# Mutating a nanobody against a Pseudomonadaceae integrase

The starting design is a nanobody that lies against the strands of an integrase from Pseudomonadaceae, touching it with all three CDR loops and part of its framework.

Target sequence, possibly a single domain: MREALGLTPAIAVAPKQKPRSRATYTLVELSVRKKTGGAPFRFQHRSSSISKLTAQLEAEKAARKKGLDVWVVLDIQQISE

Starting nanobody: QVQLVETGGGSVQAGDSLTLSCAASERNSRINVMGWYRQVPGKEREPVAALSLLVLRLNYADSVEGRFTISRDNAKNTMYLRMSSLKPEDTAVYYCAAYERLDPHELYPYWGQGTQVTVSS

Modelled complex:
């Protein structure tokens, strides 16, 4: 069985018809797992902060609010229009 | 294309040490996260250790903390897992993995082929 690589397909990939924001945001990608264990999976968080550290802390807090443990930070990138 | 090749697996006795190596075929500045995972037949692959250059952090699974050490030699493009005080429950196929950022929305996973570690009694 081919298990997850800590990643899951993003549902909101189709950027359909929403007017594009003209702002900078920071995209944080985490590998997370349920507290009961198991294979890690991908968790994305968008932050309006331009600080990578602030965005990382926000993302980790968001994952914890959903009852998830953070395994590793996969990526942090600033994105502009 | 990055290829990952694990070596160093084998059979040992409980209490012994082993060091696994994961050699990458090339240096790639877009790879900032690497790790070790393991799988026992009939169970899901589980994380063992991870190294992030993005946040300069090492993470270990609770079951191996204090016994295993992850490290990297940039000159050789090689990551290591030093395993000490091995227990029979550490018996598994060990895989290395790396993630490359291709664009803002795509992380591409690379996996090695796996190396068997067997710890007897």
């Amino acid at each position: 069985m081919r298990e997850a690589l800590g990643l899951t397909p993003a549902i909101a990939v189709a950027p359909k018809q929403k007017p594009r924001s003209r702002a900078t945001y920071t995209l944080v990608e985490l590998s997370v797992r349920k507290k009961t264990g198991g294979a890690p999976f991908r968790f994305q968080h968008r932050s309006s902060s331009i600080s990578k550290l602030t965005a990382q802390l926000e993302a980790e807090k968001a994952a914890r609010k959903k009852g998830l443990d953070v395994w590793v930070v996969l990526d942090i990138q600033q994105i502009s229009e | 294309q990055v290829q990952l090749v694990e070596t160093g697996g084998g059979s040992v006795q409980a209490g012994d040490s082993l060091t696994l190596s994961c050699a990458a075929s090339e240096r790639n500045s877009r790879i900032n996260v690497m790790g070790w995972y393991r799988q026992v037949p009939g169970k899901e692959r589980e994380p063992v250790a991870a190294l992030s250059l993005l946040v300069l952090r090492l993470n270990y699974a609770d079951s191996v903390e204090g016994r295993f050490t992850i490290s990297r030699d940039n000159a050789k493009n090689t990551m290591y897992l030093r395993m000490s005080s091995l227990k029979p429950e550490d018996t598994a196929v060990y895989y290395c993995a790396a993630y490359e950022r291709l664009d803002p929305h795509e992380l591409y996973p690379y996996w090695g082929q796996g190396t068997q570690v067997t710890v007897s009694s």

All structures and binding effects described here come from computational prediction, not laboratory measurement. Numbering is sequential along each chain rather than following an antibody scheme.

The binder's Val33, Pro47, Ala50 and Tyr99 cover a hydrophobic patch formed by target Trp71, Val72 and Leu74. Beside it, binder Arg101 makes a salt bridge with target Asp75. Each trial mutates the best binder so far, called the template.

## Trial 1: Y99H and P104R

The predicted outcome of Y99H with P104R is a more stable complex. In CDR3, His99 rests on target Leu74 as tyrosine did. Pro104 only grazed the target, whereas Arg104 makes a backbone hydrogen bond to target Gln77. Replacing proline frees a backbone NH, which may help, although neither mutation is tested alone. Both enter the template.

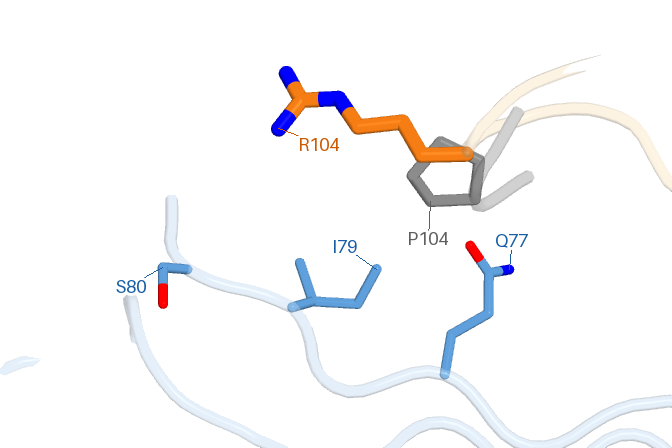
P104R is shown with the old side chain in gray, the new one in orange and target Gln77, Ile79 and Ser80 in blue. These views use one predicted model apiece and draw its polar contacts as dashes; a bond that most other predictions lack is treated as absent in the text.

## Trial 2: R101W

Benchmarked against the template, R101W ranks far lower for predicted binding. Tryptophan lacks the charge that paired Arg101 with target Asp75, which may be why the variant cannot be placed reliably. Arg101 stays.

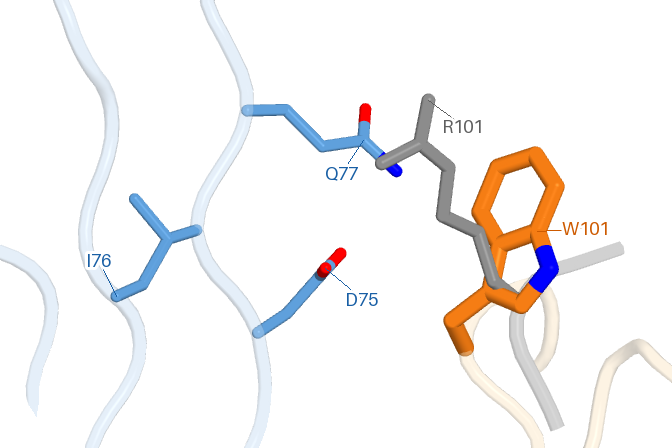
R101W is shown with target Asp75, Ile76 and Gln77.

## Trial 3: N32T, R104I and P109Q

Following these mutations, the modelled complex is much less stable. Thr32 in CDR1 keeps asparagine's hydrogen bond to the backbone of target Leu74 but loses the one to Asp75. The backbone bond from residue 104 moves from target Gln77 to Arg42, and Gln109 makes no lasting contact. Binder Tyr37 and Glu44 also lose hydrogen bonds, suggesting a shifted pose. None of the mutations is kept.

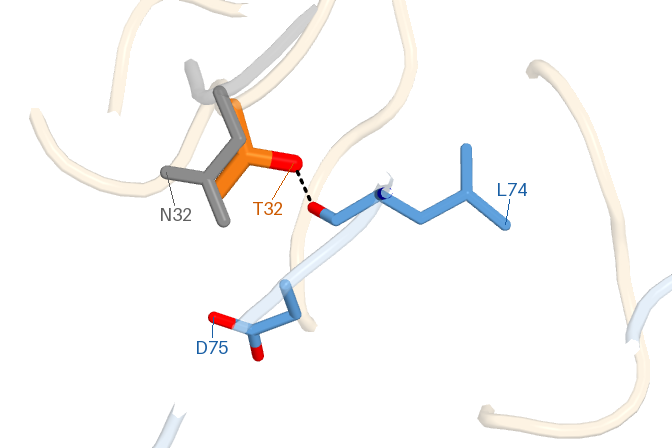
N32T is shown with target Leu74 and Asp75.

## Trial 4: V33I

Against the template, V33I loses heavily on predicted affinity. Val33 sits against target Val72 and Leu74, and with isoleucine no dependable pose emerges. The site probably has no room for another methylene group, so valine remains.

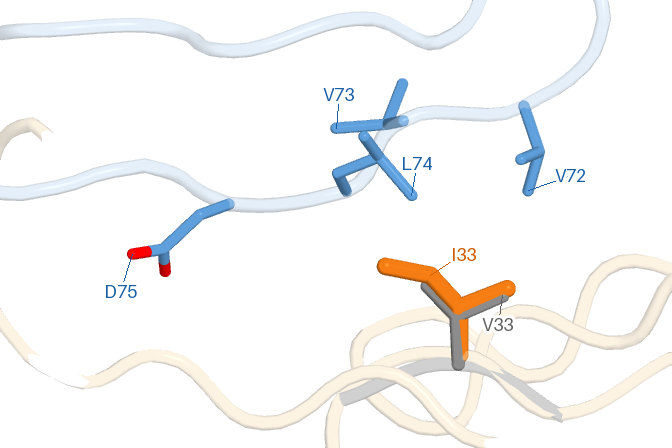
V33I, overlaid on the template's pose, is shown with target Val72, Val73, Leu74 and Asp75.

## Trial 5: R104I

R104I alone leaves the computed stability about unchanged. Isoleucine retains the backbone hydrogen bond to target Gln77, an interaction that needs no arginine side chain. The template keeps Arg104.

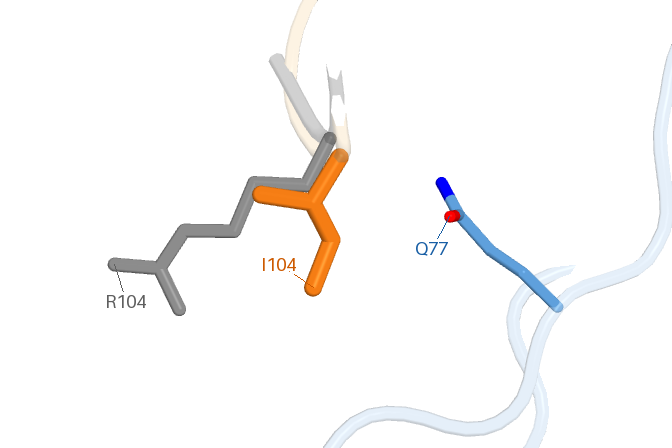
R104I is shown with target Gln77, with the old binder laid onto the new pose.

## Trial 6: V55I

Compared with the template, V55I ranks higher for predicted binding. This CDR2 position touches target Val73 before and after, and the larger side chain plausibly buries more nonpolar surface. Ile55 is carried forward.

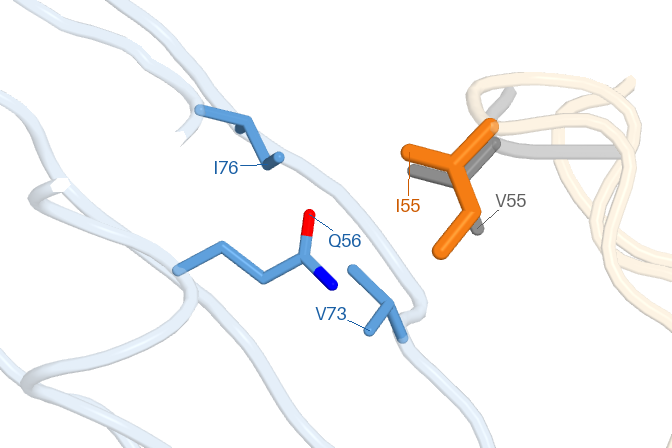
V55I is shown with target Gln56, Val73 and Ile76.

## Trial 7: L54V

Following L54V, the complex is predicted to be more stable. Leu54 lay against target Asp75, while Val54 also meets Ile76, and binder Tyr37 gains contact with target Pro40. The shorter, β-branched residue may let CDR2 settle closer to the strand. Val54 joins the template.

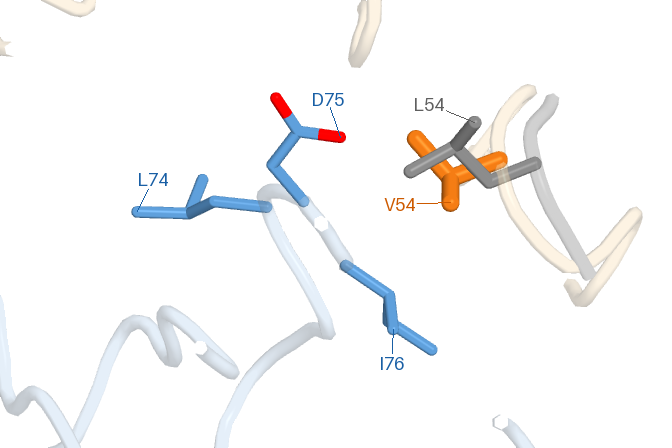
L54V is shown with target Leu74, Asp75 and Ile76.

## Trial 8: A50L, R57F and R104I

This variant loses to the template by a wide margin on computed affinity. Its pose is uncertain. In the template, Ala50 nestles against target Trp71 and Val72, while Arg57 only brushes the target. Since R104I was tolerated earlier, crowding by Leu50 is a reasonable suspicion, though Phe57 may contribute. The variant is dropped.

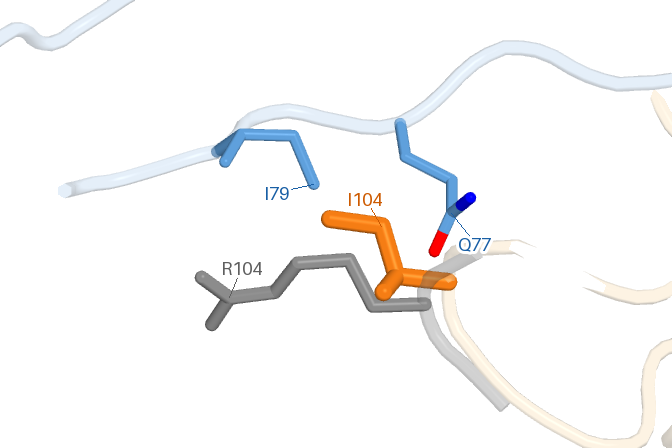
R104I is shown with target Gln77 and Ile79.

## Trial 9: N59D and R104T

The modelled outcome of N59D with R104T is a strongly destabilized complex. Asp59 still touches target Trp71, but Thr104 lets go of target Gln77 and Ile79, and binder Arg101 loses a salt bridge to target Glu29. Either a carboxylate against the aromatic ring or a displaced CDR3 could be responsible. Neither mutation is retained.

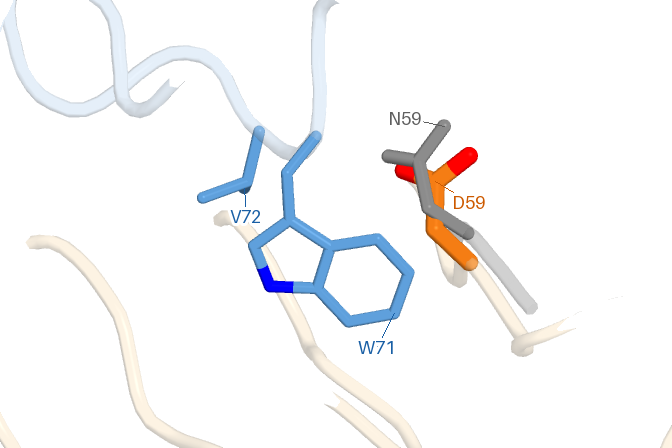
N59D is shown with target Trp71 and Val72.

## Trial 10: S52F and R101Y

Benchmarked against the template, this pair ranks far lower for expected binding. Ser52 hydrogen-bonded to the backbone of target Val73, and Arg101 bridged target Glu29 and Asp75. Phenylalanine lacks the hydroxyl and tyrosine the charge, and the variant finds no convincing pose. The template stands.

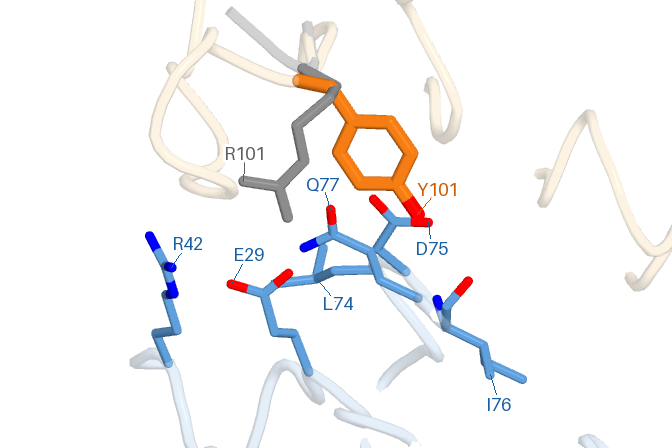
R101Y, overlaid on the template's pose, is shown with target residues including Glu29, Arg42 and Asp75.

## Trial 11: S52D, R101T and R104F

After these mutations, the computed complex is far less stable. The binder's position is unresolved, so explanations are tentative. Thr101 cannot form arginine's salt bridges, and Asp52 may bury a charge where serine met the target backbone. All three are discarded.

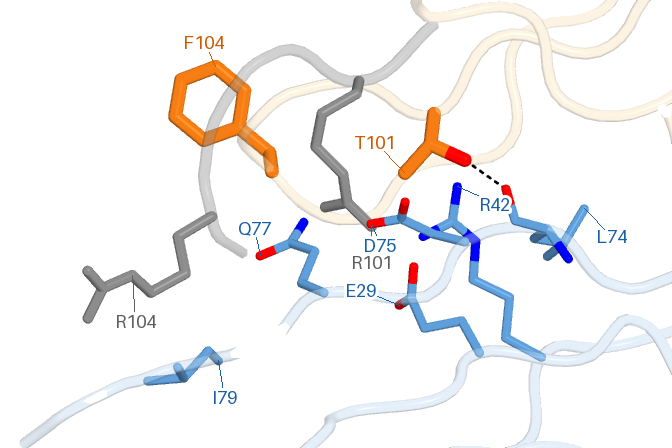
R101T and R104F are shown with target residues including Glu29, Asp75, Gln77 and Ile79.

## Trial 12: R104S

Against the template, R104S roughly ties on predicted affinity. Serine gives up contact with target Ile79 but preserves the backbone bond to Gln77, again suggesting that the main chain matters most here. The template is unchanged.

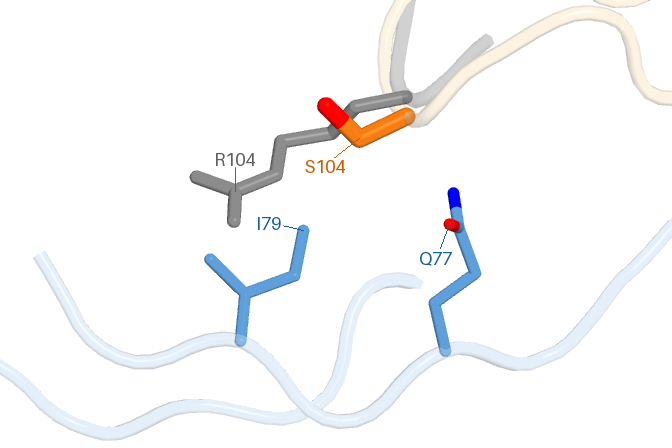
R104S is shown with target Gln77 and Ile79.

## Trial 13: S52I

S52I is predicted to destabilize the complex severely. Isoleucine trades serine's hydrogen bond for nonpolar contact with target Val72 and Val73. Binder Tyr37 also loses its bond to target Trp71, and binder Ala50 parts from target Val72. The added bulk appears to wedge the surfaces apart, and Ser52 stays.

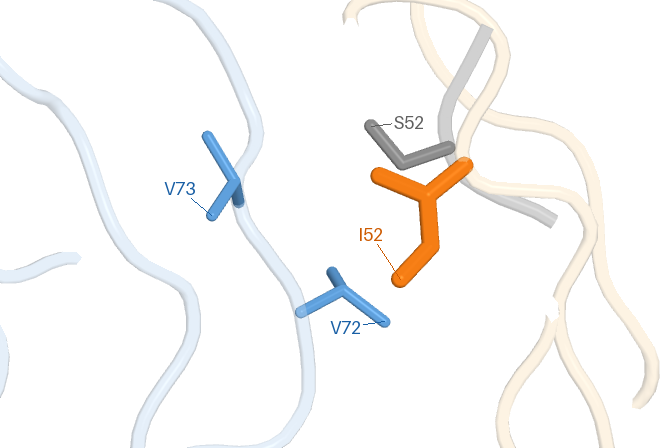
S52I is shown with target Val72 and Val73.

## Trial 14: I55F

Set beside the template, I55F ranks much lower for modelled binding. Phenylalanine still meets target Val73 and exchanges Gln56 for Ile76, but binder Tyr37 and Ser52 lose their hydrogen bonds and Val54 leaves target Asp75. A site that accepts isoleucine may be too tight for a ring. Ile55 remains.

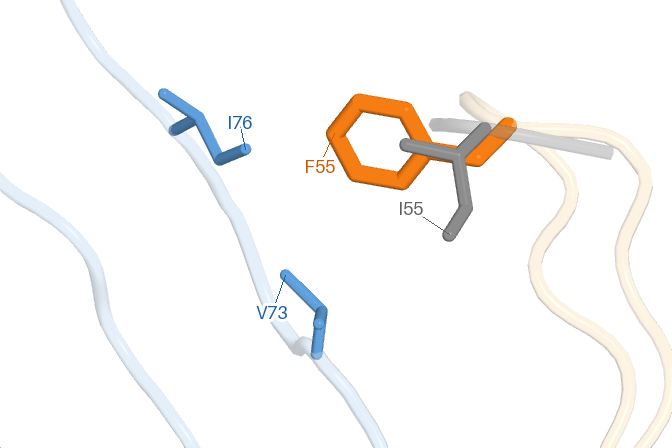
I55F is shown with target Val73 and Ile76, with the old binder laid onto the new pose.

## Trial 15: A50Y and S52Y

Following A50Y and S52Y, the complex is expected to be much less stable. Two small residues facing target Trp71 through Val73 become large aromatics, and no reliable pose results. Steric crowding is the likely cause, and neither is adopted.

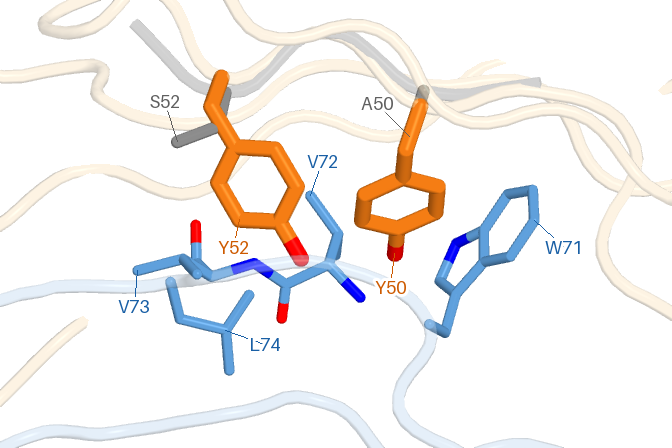
A50Y and S52Y, overlaid on the template's pose, are shown with target Trp71, Val72, Val73 and Leu74.

## Trial 16: N32T, E100V and E106I

Against the template, this variant wins on predicted affinity. Thr32 keeps the bond to the backbone of target Leu74 and now rests against Asp75 instead of hydrogen-bonding to it. Binder positions 100 and 106 make no persistent contact before or after, so the contacts do not readily explain the gain. Removing two negative charges might ease the approach to target Glu29 and Asp75. All three mutations are kept. With N32T tolerated here and R104I alone, P109Q becomes the leading, though unproven, suspect in trial 3.

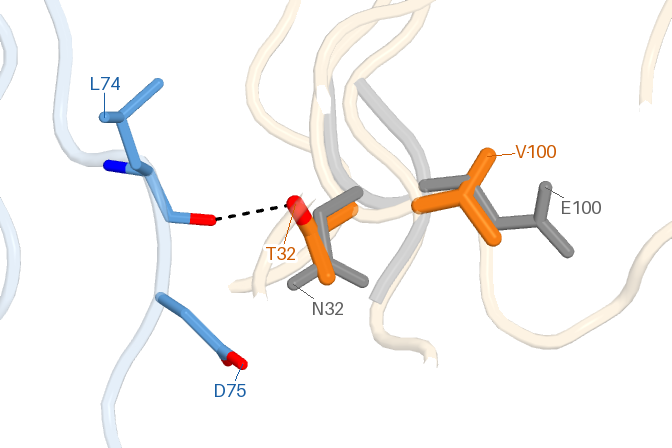
N32T and E100V are shown with target Leu74 and Asp75.

## The resulting design

The best design carries N32T, L54V, V55I, Y99H, E100V, P104R and E106I. It is predicted to bind far better than the start, through a confidently modelled interface.

Final nanobody: QVQLVETGGGSVQAGDSLTLSCAASERNSRITVMGWYRQVPGKEREPVAALSLVILRLNYADSVEGRFTISRDNAKNTMYLRMSSLKPEDTAVYYCAAHVRLDRHILYPYWGQGTQVTVSS

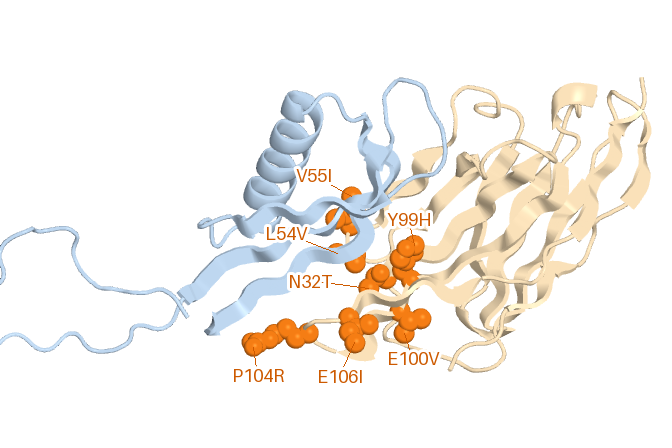
The final complex shows the target in pale blue and the binder in pale orange, with mutated side chains as orange spheres.

## What this target wants from a binder

The predictions favor a close fit along the target strand from Trp71 to Gln77. Binder Val33, Pro47, Ala50, Asn59, His99 and Leu107 cover its hydrophobic side chains, while Thr32, Tyr37 and Ser52 supply hydrogen bonds. Modest aliphatic residues suit binder positions 54 and 55, with valine and isoleucine preferred respectively.

In CDR3, the predictions favor arginine at 101 to pair with target Glu29 and Asp75. Position 104 accepts arginine, isoleucine or serine when its backbone bond to target Gln77 survives, and uncharged residues at 100 and 106 may help.

The changes to avoid are extra bulk at binder positions 33 and 52, and probably 50, an aromatic ring at 55, and loss of the positive charge at 101.